# Side-chain substitutions in a nanobody against clostridial ribosome-binding factor A

This site on ribosome-binding factor A from Clostridia posed a problem of mixed chemistry. The target's C-terminal helical segment presented hydrophobic Ile99, Leu102 and Leu103, while a separate helix and neighbouring strands set aromatic rings among charged side chains. A binder had to cover the nonpolar surface without stranding polar groups away from water.

Target sequence: MAVIESEFKKALSEVISEMKDPRISGMTSVTRIEISRDLSCAKAYISVYDDEKKKKSTFETLAHAEHFIKNEIGSKISIRRLPEIRFIPDYSIEYGSRINELLKKV

Starting nanobody: QVQLVETGGGLVQAGGSLRLSCVASGGSFILIAMGWFRQAPGKERDFVAGILWRSGGTYYQDSVKGRFTISRDNAKNTVYLQMNSLKPEDTAVYYCKAVYTRPNRPPELYGVWGRGTLVTVSS

Predicted structure:
Amino acid sequence: MAVIESEFKKALSEVISEMKDPRISGMTSVTRIEISRDLSCAKAYISVYDDEKKKKSTFETLAHAEHFIKNEIGSKISIRRLPEIRFIPDYSIEYGSRINELLKKV
Amino acid sequence: QVQLVETGGGLVQAGGSLRLSCVASGGSFILIAMGWFRQAPGKERDFVAGILWRSGGTYYQDSVKGRFTISRDNAKNTVYLQMNSLKPEDTAVYYCKAVYTRPNRPPELYGVWGRGTLVTVSS
């Protein structure tokens, strides 16, 4: 599992970096991939270093392009089953020393 | 709707220990962060400790650093606060807070508070 998650992470990062959609922040990083044992679902944790409007547009665009992204990943890695991708915000970098700000803000 | 239920509060002697638990439940949700706040009578609600759900990164208010430990059990959607070397000034209602998102939604963040659990530290 760790090997396939690493390969998936690299492939996803490459696909996102190759997308030239202006709605996707240029400061978008894939921080972690968690793939289910049956390969049905991949949780892709995404860090976006940008304002809230750009963060929202980035996640909306990635979600809307899920099928395209999934197919592009399929062309880059060998995997028994190509999982559905869920894009999940990762606030670790932005709020690492300021977790209280996140917890108070929402 | 996500709900938080705190347990573990009570009365303890100074120098003693308590462990608080907070369970998040209700529908489909993905936790982003959980944490603990406290409110003593006549005071503002203060941050105590927090944990980022995915990474496990933690942050503590200076006054509890070294005495309190926040941890989580991902499978049970549960956050814990181990409180050691308790002092009378730790007396407060302790509130659990969670930030979450919903699967298959735009990346909207939602917050929810627990009802609180009373911790009383006697001298």

All structures and binding effects described here were computed, and none was measured. Residues are numbered sequentially along each chain, without an antibody numbering scheme, and CDR denotes a complementarity-determining loop. Each trial modified the current lead, initially the starting nanobody, and was compared with it.

## The CDR1 and CDR2 surface

In the first trial, p.Gly35Arg seemed to hurt predicted binding severely and was discarded. Gly35 in CDR1 had only grazed target Leu103, and the variant could not be placed reliably. A long, charged side chain probably found neither room nor a partner there.

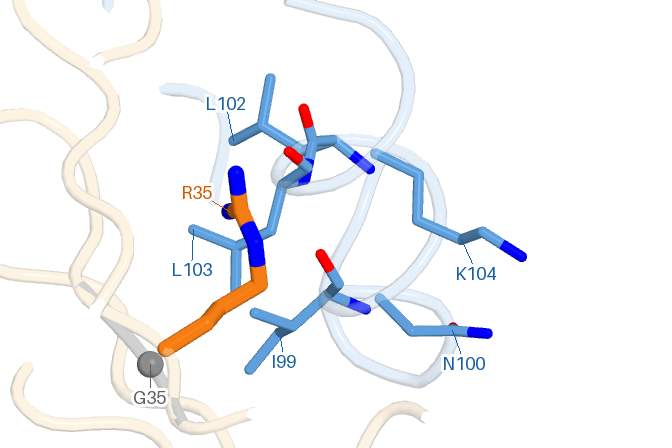
Substitution p.Gly35Arg, laid onto the earlier pose near target Ile99 and Leu103, with the old side chain gray, the new one orange and target residues blue. Each close-up shows one of several predicted models, with close polar atoms joined by dashes; the text follows the consensus of the predictions, so the two can differ.

Following p.Leu52Met, predicted binding was reduced, and leucine stayed. This CDR2 residue had rested against target Tyr91, Ser92 and Ile99. Methionine gave no dependable model of the complex, suggesting that hydrophobicity alone was insufficient here.

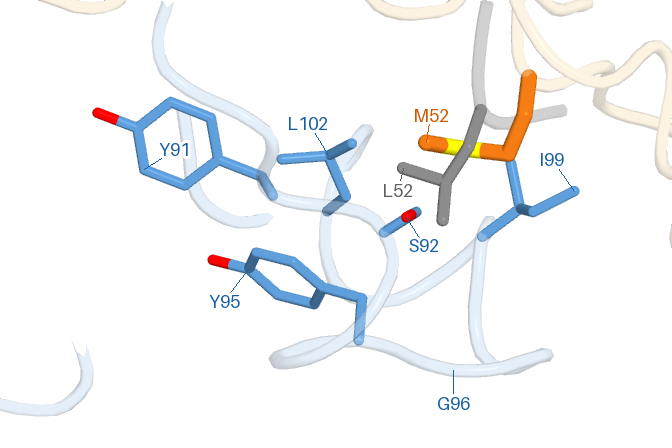
Substitution p.Leu52Met with target Tyr91, Ser92 and Ile99.

In the variant combining p.Arg54His and p.Tyr59Ile, both in CDR2, the modelled interaction was roughly preserved, and neither substitution was kept. His54 still touched target Tyr45 but gave up both a salt bridge to Glu34 and contact with the like-charged Arg32. Ile59 retained target Ser97 and Ile99 but lost Asn100, while binder Pro106 gained target Glu60. Gains and losses may have cancelled.

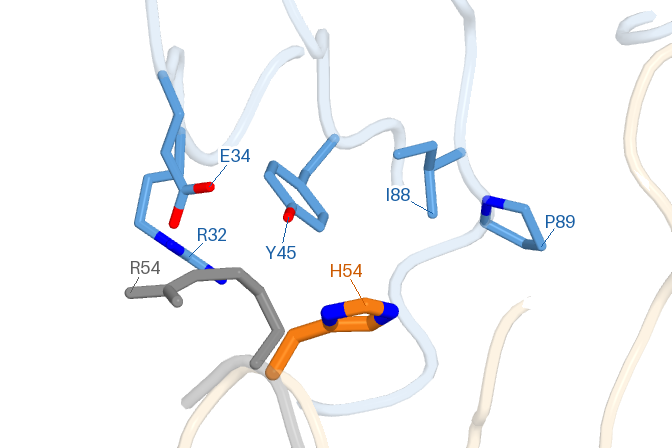
Substitution p.Arg54His with target Arg32, Glu34 and Tyr45.

Variant p.Leu52Ile behaved as a compromised binder in the prediction and was set aside. Its placement was uncertain, so leucine's contacts with target Tyr91, Ser92 and Ile99 could not be compared. Because the residues are isomers, shape was the likely cause.

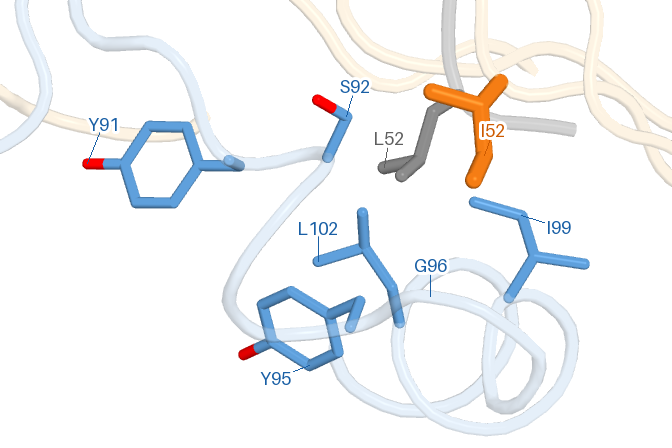
Substitution p.Leu52Ile with target Tyr91, Ser92 and Ile99.

On assessment, p.Gly50Thr appeared to harm computed binding greatly and was dropped. Gly50 in CDR2 had lain at the edge of contact with target Ile99 and Leu103. No reliable complex emerged with threonine, perhaps because the helix approached too closely to admit a side chain.

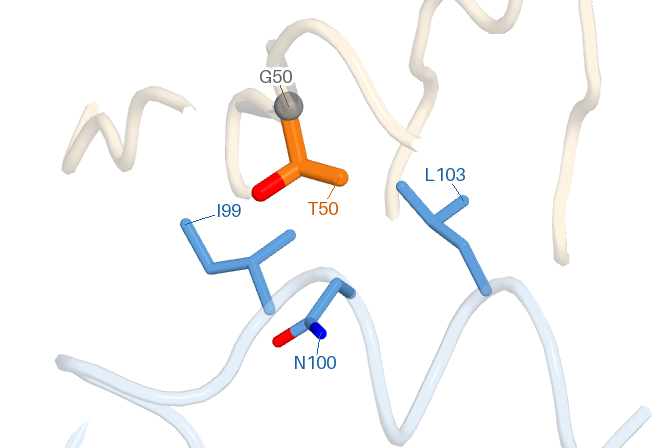
Substitution p.Gly50Thr, laid onto the earlier pose near target Ile99, Asn100 and Leu103.

## Loop contacts with the target helices

Following p.Pro107Trp, predicted binding was enhanced, and the variant became the current lead. Proline at this CDR3 position had touched only target Phe59, whereas tryptophan also covered Lys56 and Glu60. Its broad ring plausibly suited both the aromatic residue and the aliphatic stems of its charged neighbours. Binder Leu52 meanwhile lost target Tyr91.

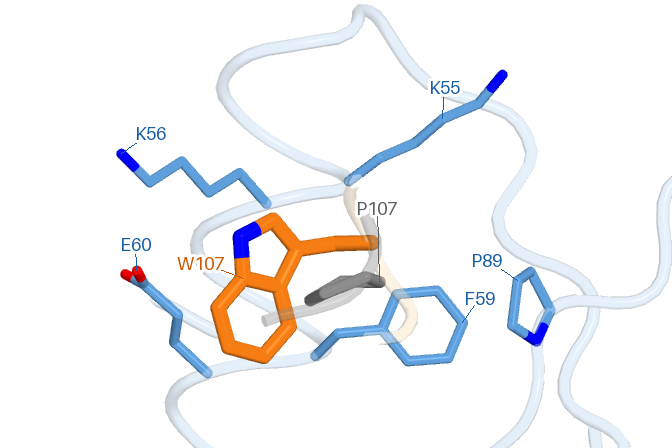
Substitution p.Pro107Trp with target Lys56, Phe59 and Glu60.

In the p.Leu52Tyr variant, the modelled interaction was strengthened, and tyrosine was carried forward. It kept leucine's contacts with target Ser92 and Ile99, extended to Gly96 and Leu102, and hydrogen-bonded to the Gly96 backbone. Glycine leaves its backbone accessible, which probably suited a rigid ring tipped with a hydroxyl. Nearby, binder Phe47 gained target Ile99 and Leu103, binder Tyr59 traded target Asn100 for Gly96, and binder Ala33 lost target Leu103.

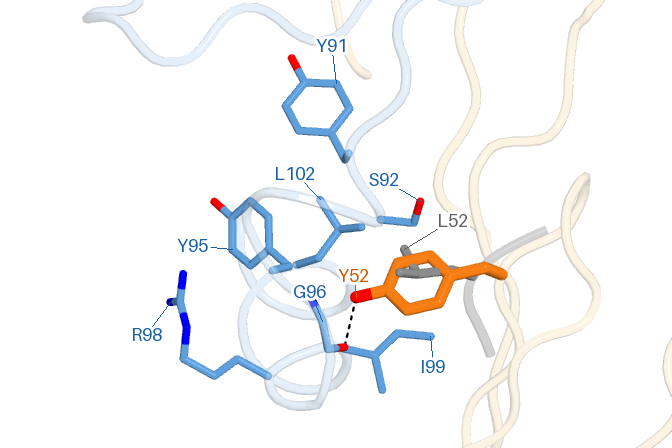
Substitution p.Leu52Tyr with target Ser92, Gly96, Ile99 and Leu102.

Variant p.Leu109Phe was predicted to be a badly compromised binder and was not retained. In CDR3, phenylalanine kept leucine's contact with target Tyr91 and added Val106, but binder Phe47 lost target Leu103. The ring may have displaced the helix, although these contacts hardly explained so large an effect.

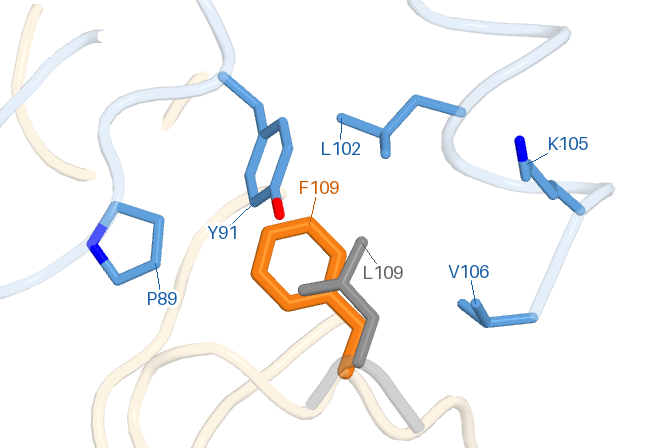
Substitution p.Leu109Phe with target Tyr91 and Val106.

Substitution p.Ala33Trp seemed to hurt predicted binding severely, so alanine remained. This small CDR1 residue had sat against target Ile99, and the tryptophan variant yielded no trustworthy arrangement. The indole ring probably exceeded the space beside the helix.

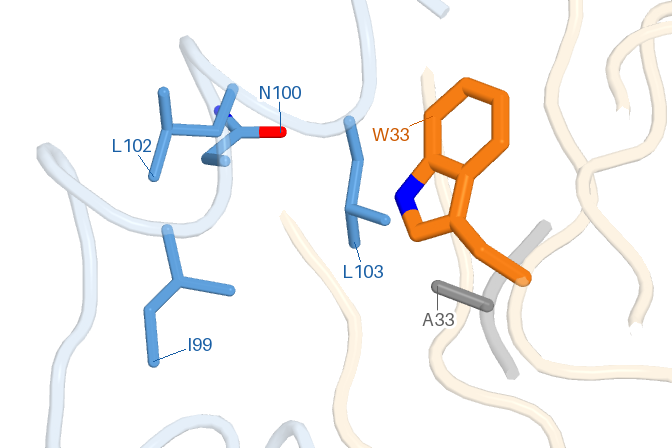
Substitution p.Ala33Trp with target Ile99, Leu102 and Leu103.

Following p.Ala33Thr together with p.Val99Ile, computed binding was enhanced, and both entered the current lead. Thr33 met target Leu102 and Leu103, where alanine had met Ile99. In CDR3, the binder's new Ile99 kept valine's contact with target Leu103 but lost Val106. Modest enlargement may have improved the fit around these leucines, but neither substitution could be credited alone.

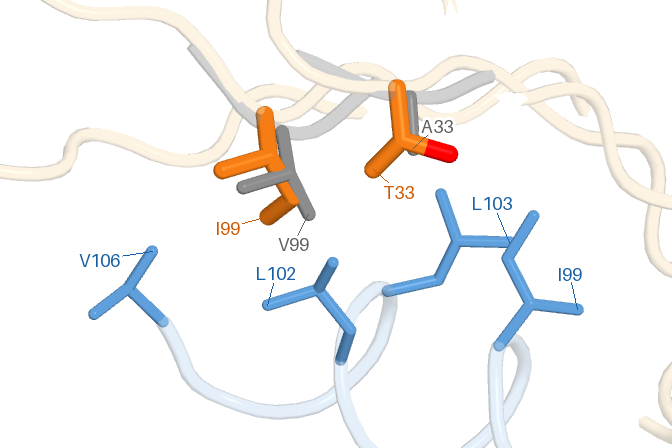
Substitutions p.Ala33Thr and p.Val99Ile with target Ile99, Leu102, Leu103 and Val106.

In the p.Trp107Ser variant, the predicted interaction was greatly weakened, and tryptophan stayed. Serine reached target Phe59 but left Lys56 and Glu60, supporting the inference that broad coverage of this helix mattered. Binder Tyr52 and Leu109 also lost target Leu102 and Lys105, respectively, and new contacts with target Val106 did not compensate.

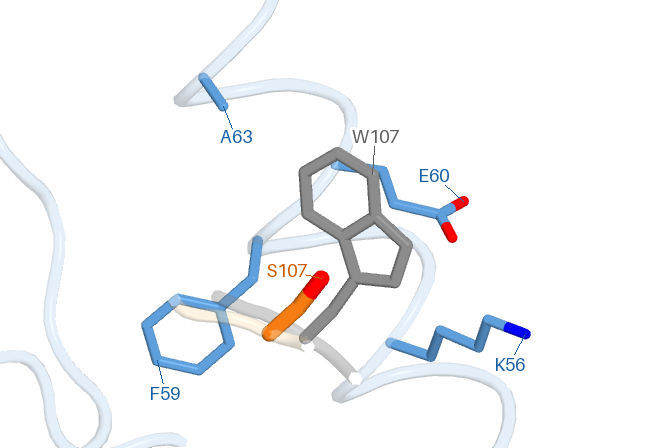
Substitution p.Trp107Ser with target Lys56, Phe59 and Glu60.

Variant p.Ile99Tyr was modelled as a much poorer binder and was discarded. The binder's isoleucine had leaned on target Leu103, whereas tyrosine left the complex without a credible geometry. A position that had accommodated valine and isoleucine was presumably too confined for a phenolic ring.

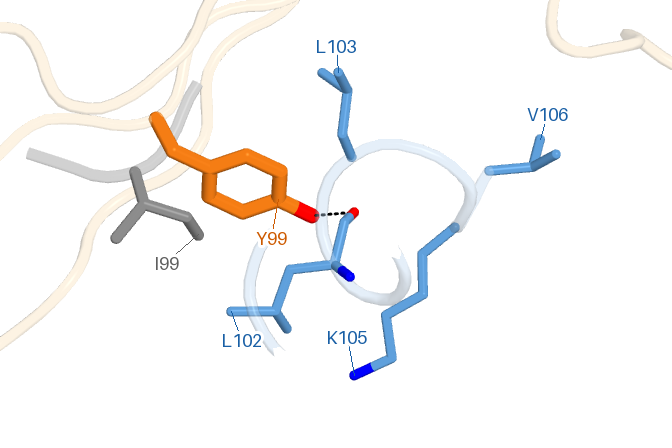
Substitution p.Ile99Tyr with target Leu102, Leu103 and Val106.

## The CDR3 rim

Substitution p.Tyr110Asn appeared about neutral for predicted binding and was not adopted. Both side chains merely brushed target Val106, consistent with a peripheral position. Elsewhere, binder Pro106 shifted from target Phe87 to Phe59, and binder Tyr52 lost target Leu102, with little net effect.

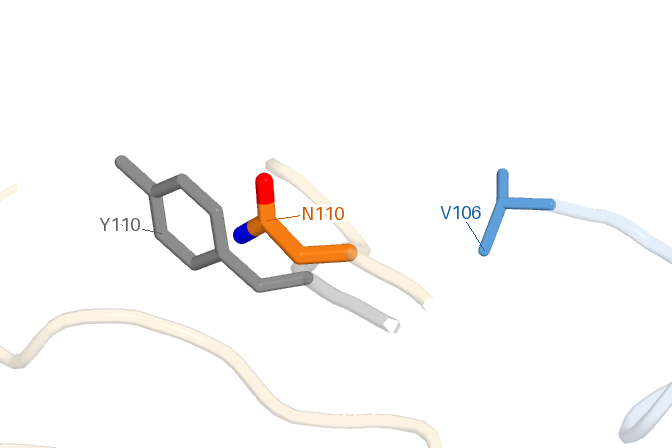
Substitution p.Tyr110Asn with target Val106.

Following p.Pro106Ser, predicted binding was reduced, and proline was kept. Serine replaced packing against target Phe87 with a hydrogen bond to that residue's backbone, while binder Leu109 gained target Val106. The new bond apparently did not repay the loss of proline's nonpolar surface or its restraint on the loop.

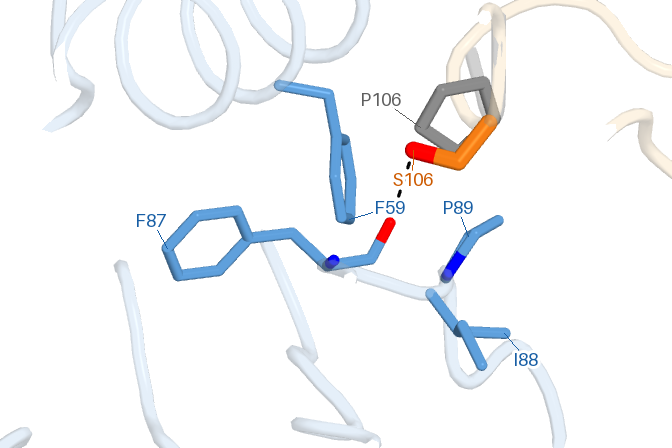
Substitution p.Pro106Ser with target Phe59, Phe87 and Pro89.

## CDR1 and CDR2 along the helix and strands

In the variant carrying p.Gly50Tyr and p.Ile51Thr, the computed interaction was sharply weakened, and both were dropped. The original residues had only skimmed target Ile99, with Gly50 also near Leu103, and the variant could not be positioned with confidence. Crowding at position 50 would agree with the earlier threonine result, though the effect of Thr51 was not separable.

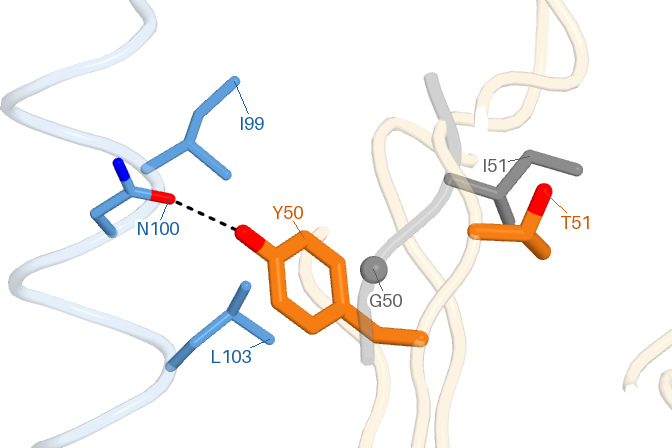
Substitutions p.Gly50Tyr and p.Ile51Thr with target Ile99, Asn100 and Leu103.

Variant p.Thr33Phe behaved as a severely compromised binder in the model and was not kept. Phenylalanine retained target Leu102 but exchanged Leu103 for Ile99. Binder Ile99 gained target Leu102 and Val106, but the framework suffered: Phe37 lost target Lys104, and Phe47 lost target Asn100 and Leu103. As with tryptophan, bulk here probably prevented the helix from seating.

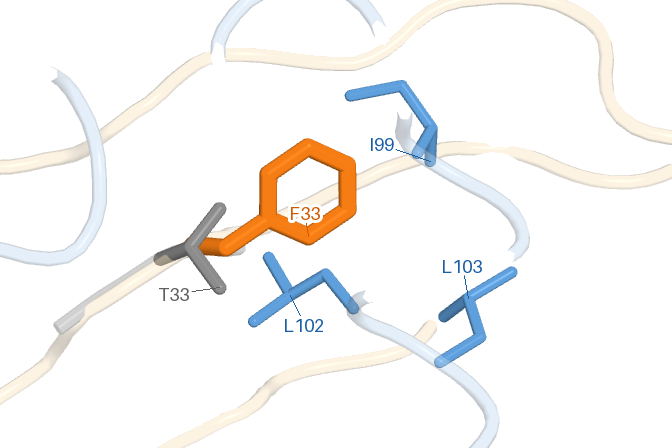
Substitution p.Thr33Phe with target Ile99, Leu102 and Leu103.

The reversion p.Tyr52Leu seemed to hurt predicted binding greatly, so tyrosine remained. Leucine still touched target Ser92 and Ile99 but forfeited Gly96, Leu102 and the backbone hydrogen bond. Binder Phe47 and Tyr59 also lost target Ile99 and Gly96, respectively. Despite some gains elsewhere, this suggested that tyrosine helped settle its neighbours against the helix.

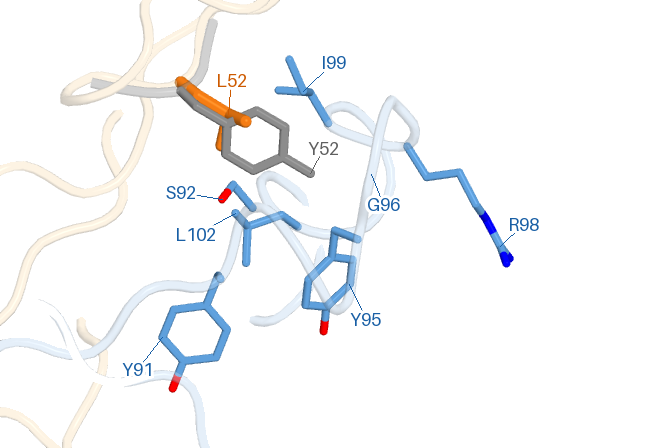
Substitution p.Tyr52Leu with target Ser92, Gly96, Ile99 and Leu102.

Following p.Tyr52Asn, modelled binding was greatly reduced, and the current lead was unchanged. Asparagine made only glancing contact with target Ser92 and Ile99 and no bond to Gly96. A new hydrogen bond from binder Arg54 to target Ser92 did not make up the difference. Polarity without tyrosine's reach and ring surface appeared inadequate.

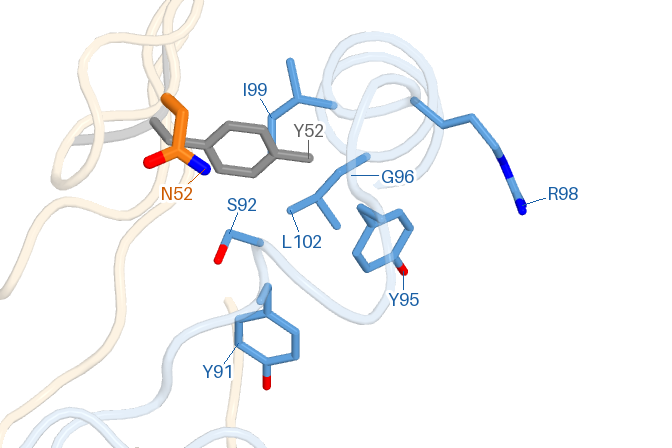
Substitution p.Tyr52Asn with target Ser92, Gly96 and Ile99.

In the p.Arg54Asn variant, the predicted interaction was strengthened, and it became the current lead. Arg54 had lain against target Tyr45 and the like-charged Arg32, by then without its Glu34 salt bridge. Asn54 kept Tyr45 and formed a backbone hydrogen bond with Arg32, while binder Pro106 moved from target Phe87 to Phe59 and Pro89. Relief of repulsion was a plausible cause; the earlier histidine variant, which lost the salt bridge and also altered position 59, had not tested this cleanly.

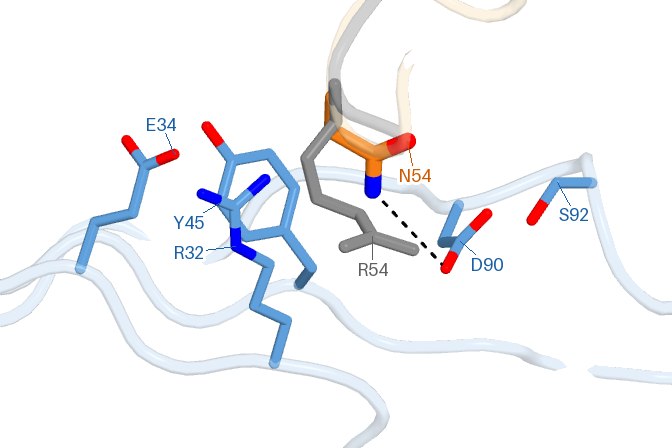
Substitution p.Arg54Asn with target Arg32, Glu34 and Tyr45.

## The resulting interface

The best design carried p.Ala33Thr, p.Leu52Tyr, p.Arg54Asn, p.Val99Ile and p.Pro107Trp. It was predicted to bind far better than the starting nanobody, and its interface was modelled with confidence.

Final nanobody: QVQLVETGGGLVQAGGSLRLSCVASGGSFILITMGWFRQAPGKERDFVAGIYWNSGGTYYQDSVKGRFTISRDNAKNTVYLQMNSLKPEDTAVYYCKAIYTRPNRPWELYGVWGRGTLVTVSS

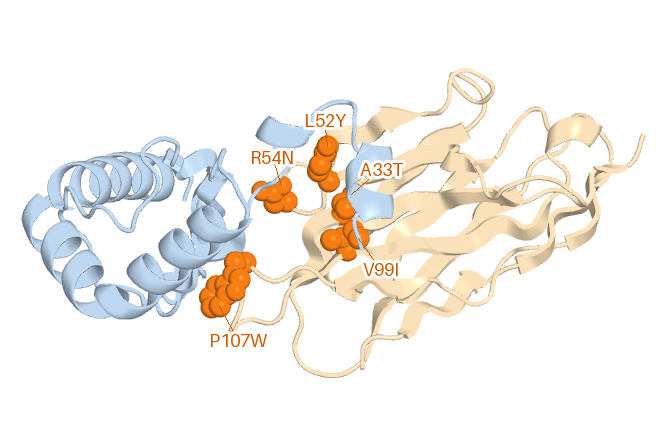
The whole final complex, with the target pale blue, the binder pale orange and side chains that differ from the start as orange spheres.

The predictions favored a close, mostly nonpolar seat for target Ile99, Leu102 and Leu103. Binder Phe37, Phe47 and Tyr59 lined it, together with the compact, branched pair Thr33 and Ile99, while Gly35 and Gly50 apparently left necessary room. Binder Lys97 hydrogen-bonded to the backbone of target Leu103 and Val106, and binder Ile30 and Ile32 covered target Ile88 and Tyr91, although these positions were never varied.

Large rings were favored at binder position 52, where tyrosine reached the backbone of target Gly96, and at 107, where tryptophan spanned target Lys56, Phe59 and Glu60. The models also preferred neutral asparagine at 54 beside target Arg32, proline at 106 and leucine at 109, while 110 tolerated a change. They argued against replacing the glycines at 35 and 50, placing aromatic side chains at 33, 99 or 109, and shrinking the residues at 52 or 107.